# A nanobody against Cryptochrome DASH, question by question

The target is the photolyase/cryptochrome alpha/beta domain of Cryptochrome DASH from Natronomonas pharaonis.

Target sequence: DTAVVWFRDDLRVTDNPTLADAVAAAETVIPVYTFDPDRYTESEYGPPKTGGHRAVFRRQAVADLRASLRDRGGDLLVRSGRPATVVPELAQRAGADAVYAQTKPATEERRRAADVASALDDAGIALRQRWTHTL

Starting nanobody, numbered sequentially rather than by an antibody scheme: QVQLVESGGALVQPGGSLRLSCAASGFTGSSLASRWYRQAPGKEREWVATIVTLNGLTAYEDSVKGRFTISRDDARNTVYLQMNSLKPEDTAVYYCAKNHWDKERRRLTLSWGQGTQVTVSS

Computed backbone of the complex, before any changes:
Amino acid sequence: DTAVVWFRDDLRVTDNPTLADAVAAAETVIPVYTFDPDRYTESEYGPPKTGGHRAVFRRQAVADLRASLRDRGGDLLVRSGRPATVVPELAQRAGADAVYAQTKPATEERRRAADVASALDDAGIALRQRWTHTL
Amino acid sequence: QVQLVESGGALVQPGGSLRLSCAASGFTGSSLASRWYRQAPGKEREWVATIVTLNGLTAYEDSVKGRFTISRDDARNTVYLQMNSLKPEDTAVYYCAKNHWDKERRRLTLSWGQGTQVTVSS
Repeated sequence: DTAVVWFRDDLRVTDNPTLADAVAAAETVIPVYTFDPDRYTESEYGPPKTGGHRAVFRRQAVADLRASLRDRGGDLLVRSGRPATVVPELAQRAGADAVYAQTKPATEERRRAADVASALDDAGIALRQRWTHTL
Repeated sequence: QVQLVESGGALVQPGGSLRLSCAASGFTGSSLASRWYRQAPGKEREWVATIVTLNGLTAYEDSVKGRFTISRDDARNTVYLQMNSLKPEDTAVYYCAKNHWDKERRRLTLSWGQGTQVTVSS
């Protein structure tokens, strides 16, 4: 079995039920993060549309996640593009059985997940989501 | 290069116990999960047990549940399979496997050990 782990805001290895579920369920795992360009042009994340400080923090968090995965003998695929394009395309090329991702309650994030789920469903691939308790 | 070496396989009577060990070298840190598989003569390799390093979750194939226990010792980079109440149908070569990053395929896949023979016979 092959699973894709689509990292969203759960940019950590420890205390990550999404990652743990994927590793438990599949022998082959493909961790991926994609920088969504729409997040920086139509985002509600703050003024200006994409502040330099927020972009720097996001890039650092992704780099820290990659380092954490490498410390455990893994790695992280980093892409740029809309999740509804990047994630299903990766999952199809890899022959994945499922995509694992964090559930996020915000309207825009639910829309992104729904778009990903729709594209995955068209390809017969399940999207499995978990709530991640934050501090 | 990554290497996994199983040991502890032996001939044992039905009802007996064995503890298998899997020593890992060449891996960067702890793997995300460690697993045991087995292959009986003329059969396909089958999954036995998994331990997820991230949260300590364990899972077992139904026929071994309650009799086998997977565990790990990170300081020694070793994974164990404690096998109790052994039955003749447990006879197989037992393999340890760990997830490791395959740079060419850009995914975490399994690396395998050479196997250790377990024989349960009167």

Every structure and outcome here is a computed prediction, unconfirmed by experiment.

## Across the binding loops

True or false: A33→Y/L54→D/L108→F weakens predicted binding? True, and by a lot. The binder's L54 lies against target L19 and R72, whereas D54 moves to V13, T14 and D15. The larger Y33 and F108 find new contacts, but the binder loses hydrogen bonds from T28 and Y37. Either charge at a greasy site or added bulk could be responsible.

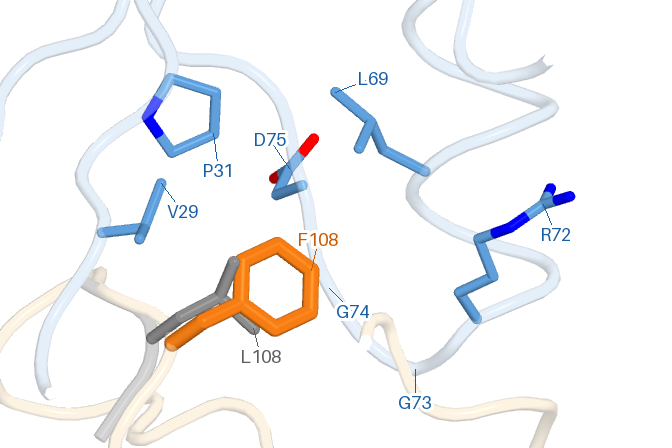
L108→F near target V29, P31 and L69, with the old side chain gray, the new one orange and target residues blue. Throughout, dashed lines are the polar contacts of just the one model drawn; the text goes by what most predictions agree on, which may be fewer bonds.

Should we expect T28→Y/L54→V to leave binding intact, or change it? The prediction leaves it intact, so the starting design remains the running best. Binder Y28 spreads along target R70 to G73 but gives up a backbone hydrogen bond to G73, while V54 trades target L19 for V13. Gains and losses may cancel.

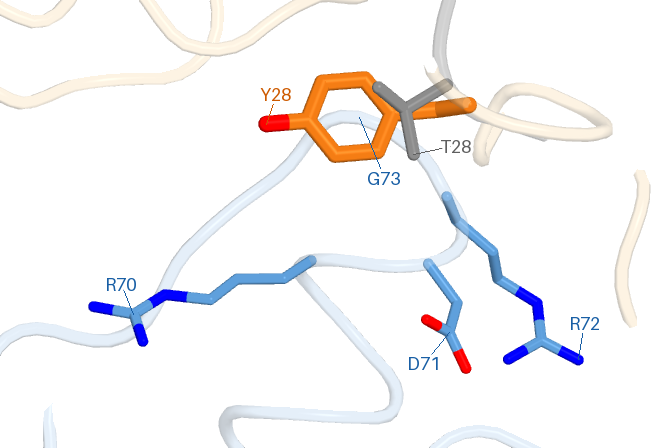
T28→Y beside target R70, D71, R72 and G73.

What is the impact of R35→E/L54→I/W101→H? Predicted binding falls sharply, and the binder cannot be placed reliably. In the running best, R35 hydrogen-bonds to the backbone of target V23 and A26, and W101 covers target G74, D75 and L77. Glutamate cannot donate those bonds and histidine offers less surface, though no single mutation can be blamed.

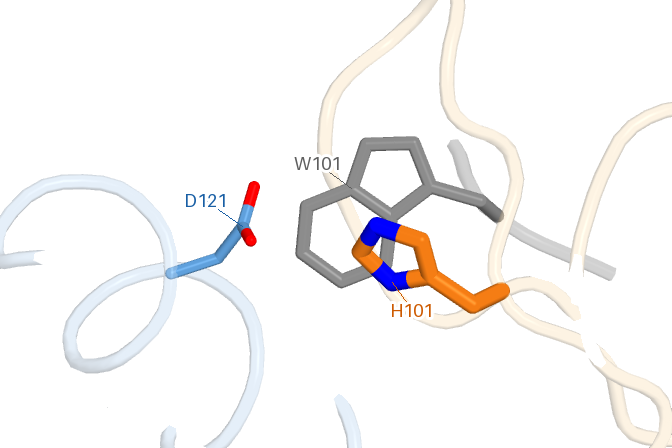
W101→H near target D121, with the old binder laid onto the new pose.

## CDR1, CDR3 and the target's 70–79 stretch

If we are thinking of ordering T28→Q, should it bind better or worse than the running best? Slightly better, by prediction, and it is carried forward. Binder Q28 keeps the backbone bond to target G73 and loses threonine's contact with D71, so the contacts do not explain the gain.

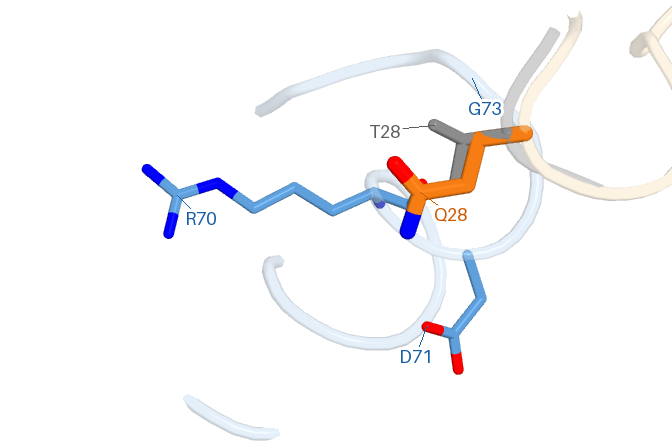
T28→Q beside target R70, D71 and G73.

Can you tell how binding shifts, if at all, with Q28→T/R106→E? It is predicted to shift upward, making this the running best. Binder R106 sits near target R79, positive against positive. E106 forms a salt bridge there and still touches target L77. Since position 28 simply reverts, R106→E alone separates this variant from the start, and relieving the repulsion is the likely benefit.

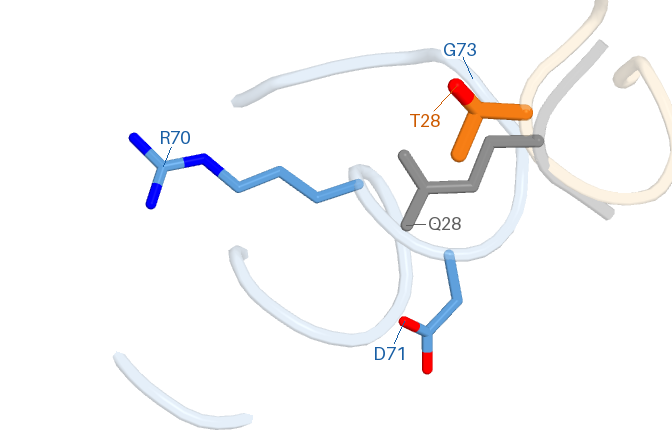
Q28→T beside target R70, D71 and G73.

## Around target V23 and E27

Is it correct that V52→I outperforms the running best? No, predicted binding is on par. Binder V52 touches target A20 and A24, while I52 touches only A24. The extra carbon seems to buy nothing on this helix, and valine stays.

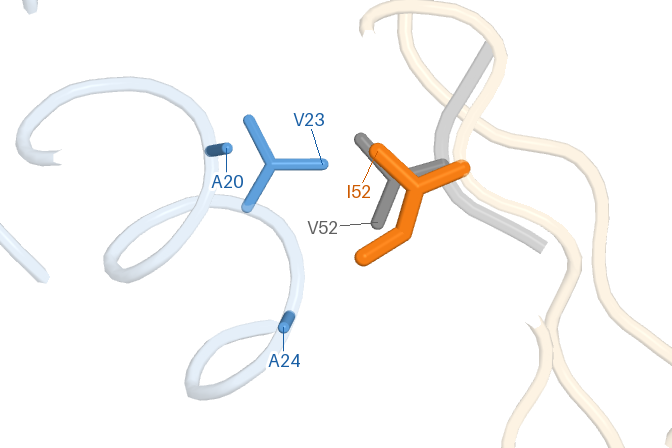
V52→I with target A20, V23 and A24.

True or false: A33→V/T109→K makes a weaker binder? True, in the prediction. V33 now rests on target V23, while K109, like the threonine, only grazes the target. The binder's Y37 and N99 lose their hydrogen bonds to target E27, although R35 and L110 each gain a bond. The binder may be seated less well, through either mutation.

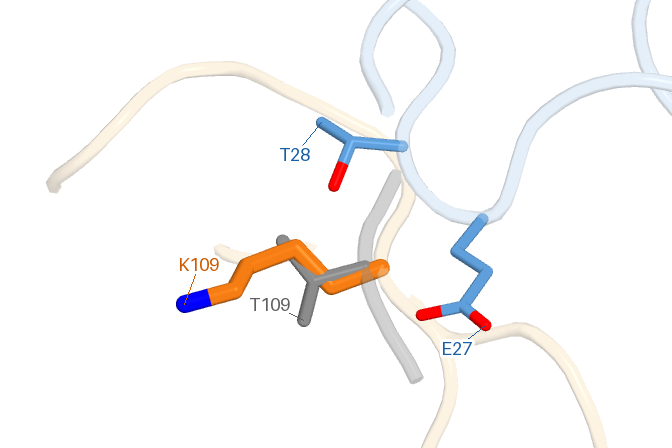
T109→K beside target E27 and T28.

Should we expect R35→I/L54→I/E106→I to preserve binding, or change it? Predicted binding changes greatly for the worse, with no dependable placement of the binder. Isoleucine can supply neither R35's hydrogen bonds to the target backbone nor E106's salt bridge to target R79. This variant shares L54→I and the loss of R35 with the earlier one that could not be placed, so both are suspects.

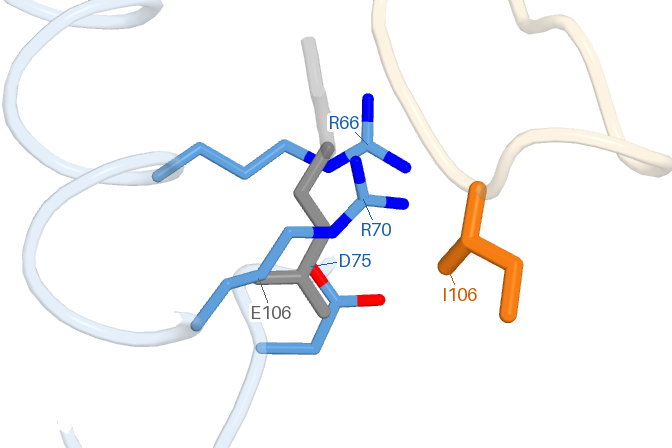
E106→I near target R66, R70 and D75, with the old binder laid onto the new pose.

## Between target R72 and V29

What does S31→Q do to binding strength? Computed strength is essentially unaffected, and the mutation is dropped. Serine and glutamine both merely brush target R72. Nearby, binder S30 gains a hydrogen bond to that arginine while binder T28 loses its bond to G73, perhaps an even trade.

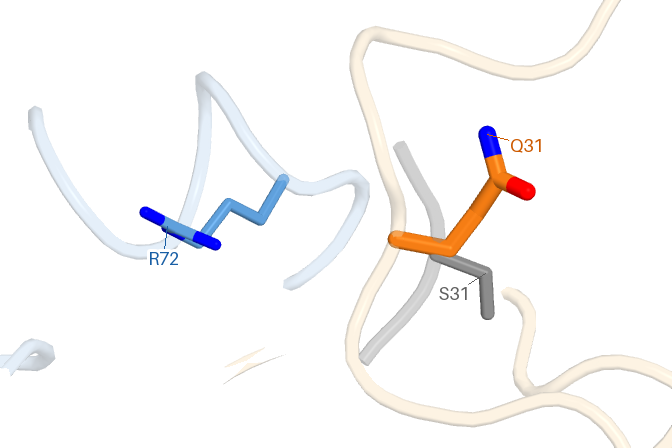
S31→Q beside target R72.

Suppose we order S31→G/L32→F/N99→F: will it bind better or worse? Better, according to the prediction, and it becomes the running best. The backbone of G31 hydrogen-bonds twice to target R72, which serine hardly reached. F32 keeps leucine's contacts with target V23 and R72 and adds L19, L69 and G74. F99 exchanges a hydrogen bond to target E27 for packing against V23, E27 and V29. Closer backbone approach and more buried nonpolar surface are both plausible causes.

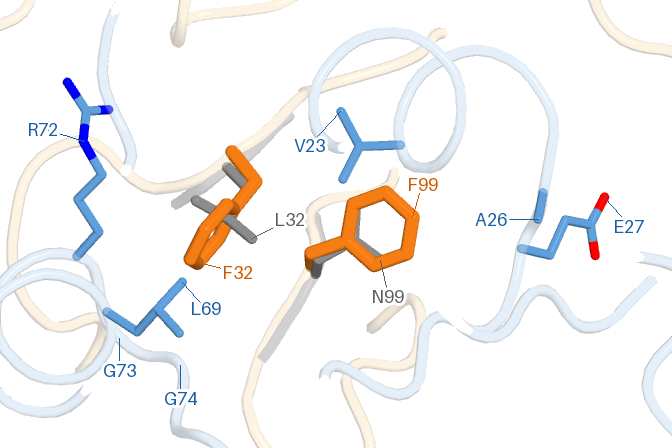
L32→F and N99→F among target V23, E27, L69 and R72.

How does binding shift, if at all, with F32→L? The prediction shows no real shift, and F32 stays. Leucine holds on to target V23 and R72 but lets go of L19, L69 and G74, while binder L54 and L108 pick up contacts. The ring's wider reach appears dispensable here.

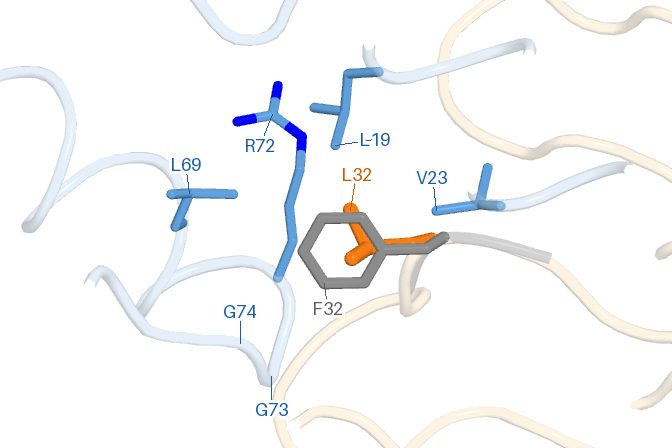
F32→L among target L19, V23, L69 and R72.

Would you say R107→G outperforms the running best? It is predicted only to match it, so arginine remains. R107 leans on target T28 and I30, whereas glycine scarcely meets that strand. Binder T109 takes up contact with target T28, which may compensate.

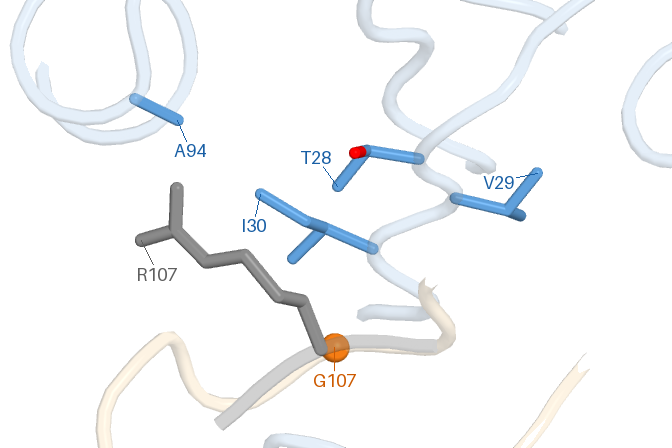
R107→G with target T28, V29, I30 and A94.

True or false: G31→A/W101→Y weakens binding? True, as modelled. A31 keeps only one of glycine's hydrogen bonds to target R72. Y101 still covers target G74 and D75, but lacks tryptophan's contact with target P31 and its backbone bond to G73. An added methyl may crowd the loop, or the smaller ring may fit less well; this variant cannot separate the two.

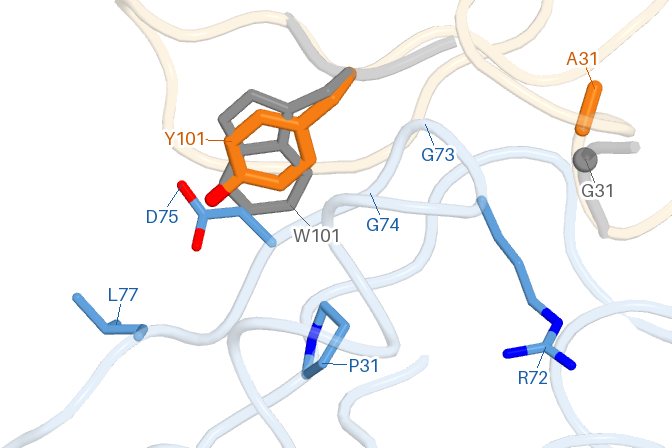
W101→Y and G31→A with target P31, R72, G73, G74 and D75.

Should A33→M/F99→S leave binding intact, or alter it? Predicted binding stays intact, and neither mutation is kept. S99 gives up phenylalanine's packing on target V23, E27 and V29. Methionine, longer than alanine, reaches E27 as well as V23, so it may fill some of the vacated space.

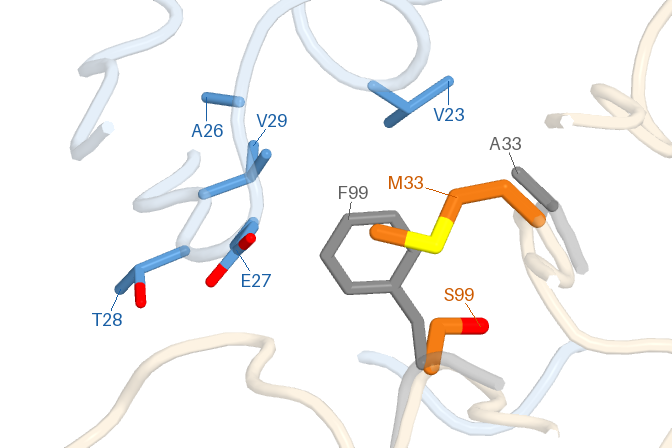
F99→S and A33→M with target V23, A26, E27 and V29.

What effect does F32→L/F99→L/H100→R have? Modelled binding strength is about the same, and the running best stands. L32 retains only target R72, L99 retains only target V23, and position 100 stays at the fringe. Binder G31 also loses its hydrogen bonds to R72, so neither those bonds nor the two rings look essential.

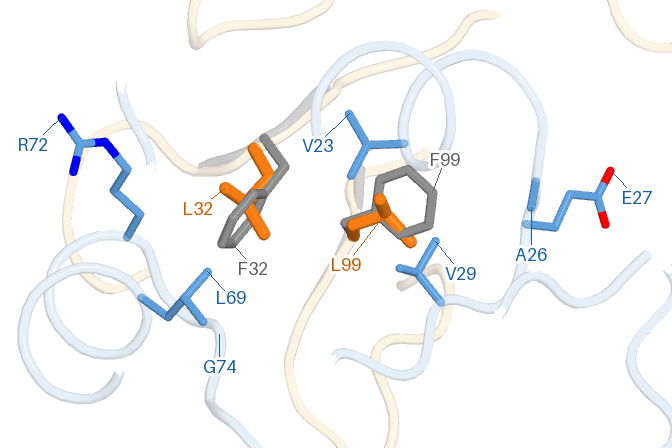
F32→L and F99→L among target V23, E27, V29, L69 and R72.

## CDR2 and the neighbouring loops

If we order L54→I, do we get a better or worse binder? Neither, the prediction says, so leucine stays. Isoleucine keeps target L19 and R72 and adds V13 and A20, as suits a similar nonpolar side chain. Its harmlessness here points toward the loss of R35 in the two variants that could not be placed, though each also carried a third mutation.

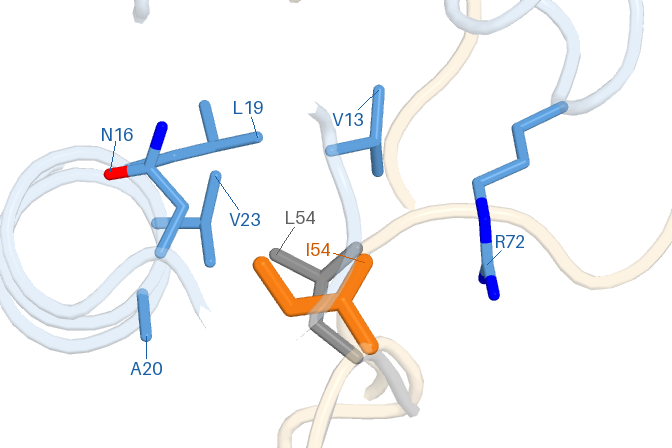
L54→I with target V13, L19, A20 and R72.

Can you say which way binding moves, if either, with T28→D/T53→D? It is computed to stay put, and both threonines are retained. The aspartates lie near target R72, but neither forms a salt bridge. Binder positions 28 and 101 both lose their backbone bonds to target G73 at no evident cost. Merely placing an opposite charge nearby does not appear to be enough.

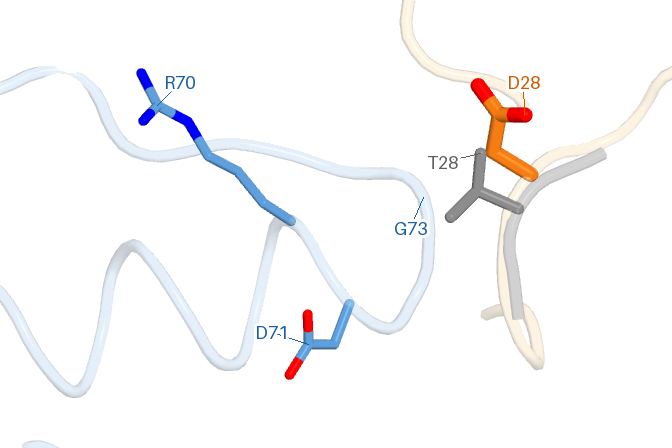
T28→D beside target R70, D71 and G73.

Is it fair to say F99→N beats the running best? No, they are level in predicted binding, and F99 stays. Asparagine restores the hydrogen bond to the backbone of target E27 in place of the ring's packing. The site seems to accept either chemistry.

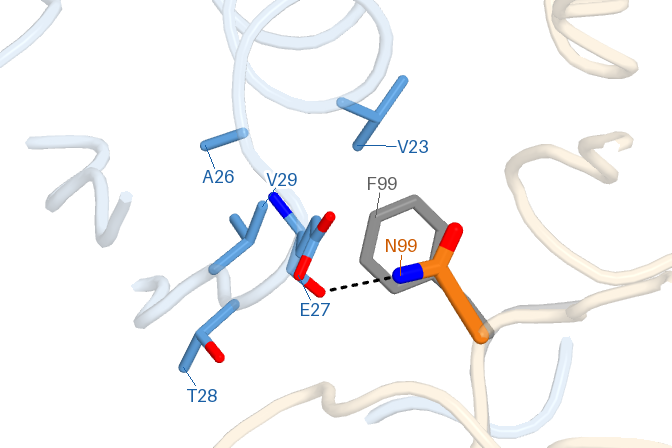
F99→N with target V23, A26, E27 and V29.

## The whole interface

The best design overall carries S31→G/L32→F/N99→F/R106→E. It is predicted to bind far better than the start, with a confidently modelled interface.

Final sequence: QVQLVESGGALVQPGGSLRLSCAASGFTGSGFASRWYRQAPGKEREWVATIVTLNGLTAYEDSVKGRFTISRDDARNTVYLQMNSLKPEDTAVYYCAKFHWDKERERLTLSWGQGTQVTVSS

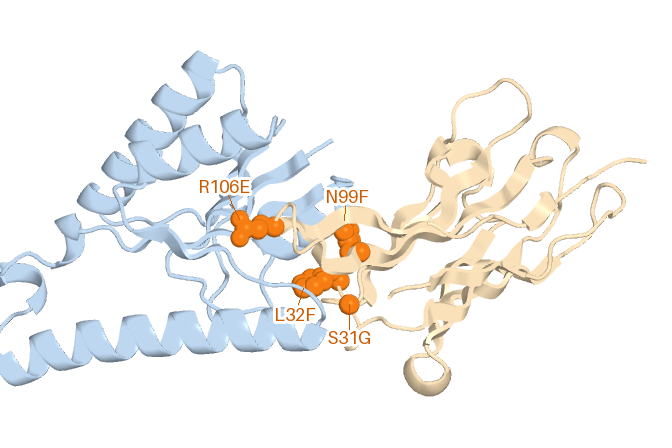
The final complex, target pale blue and binder pale orange, with side chains that differ from the start as orange spheres.

So what does this target want? The predictions most clearly favor glutamate over arginine at binder position 106, near target R79. The salt bridge is absent from the final model, so avoiding like charge may matter more than forming that pair.

They also favor G31, F32 and F99 as a group. Either ring can be replaced with little effect, which suggests that glycine beside target R72 matters most, although it is never tested alone. They support keeping R35 to donate hydrogen bonds to the target backbone around V23 to A26, W101 to cover target G74 and D75, and a medium-sized nonpolar residue at 54. Binder L108 and L110 add backbone bonds to target V29 and E27, while binder positions 28, 52 and 107 tolerate the changes tried.

The predictions disfavor the combinations that remove R35, put aspartate at 54 alongside aromatics at 33 and 108, or pair A33→V with T109→K or G31→A with W101→Y. Each warning applies to the combination, since no single member is shown to cause the loss.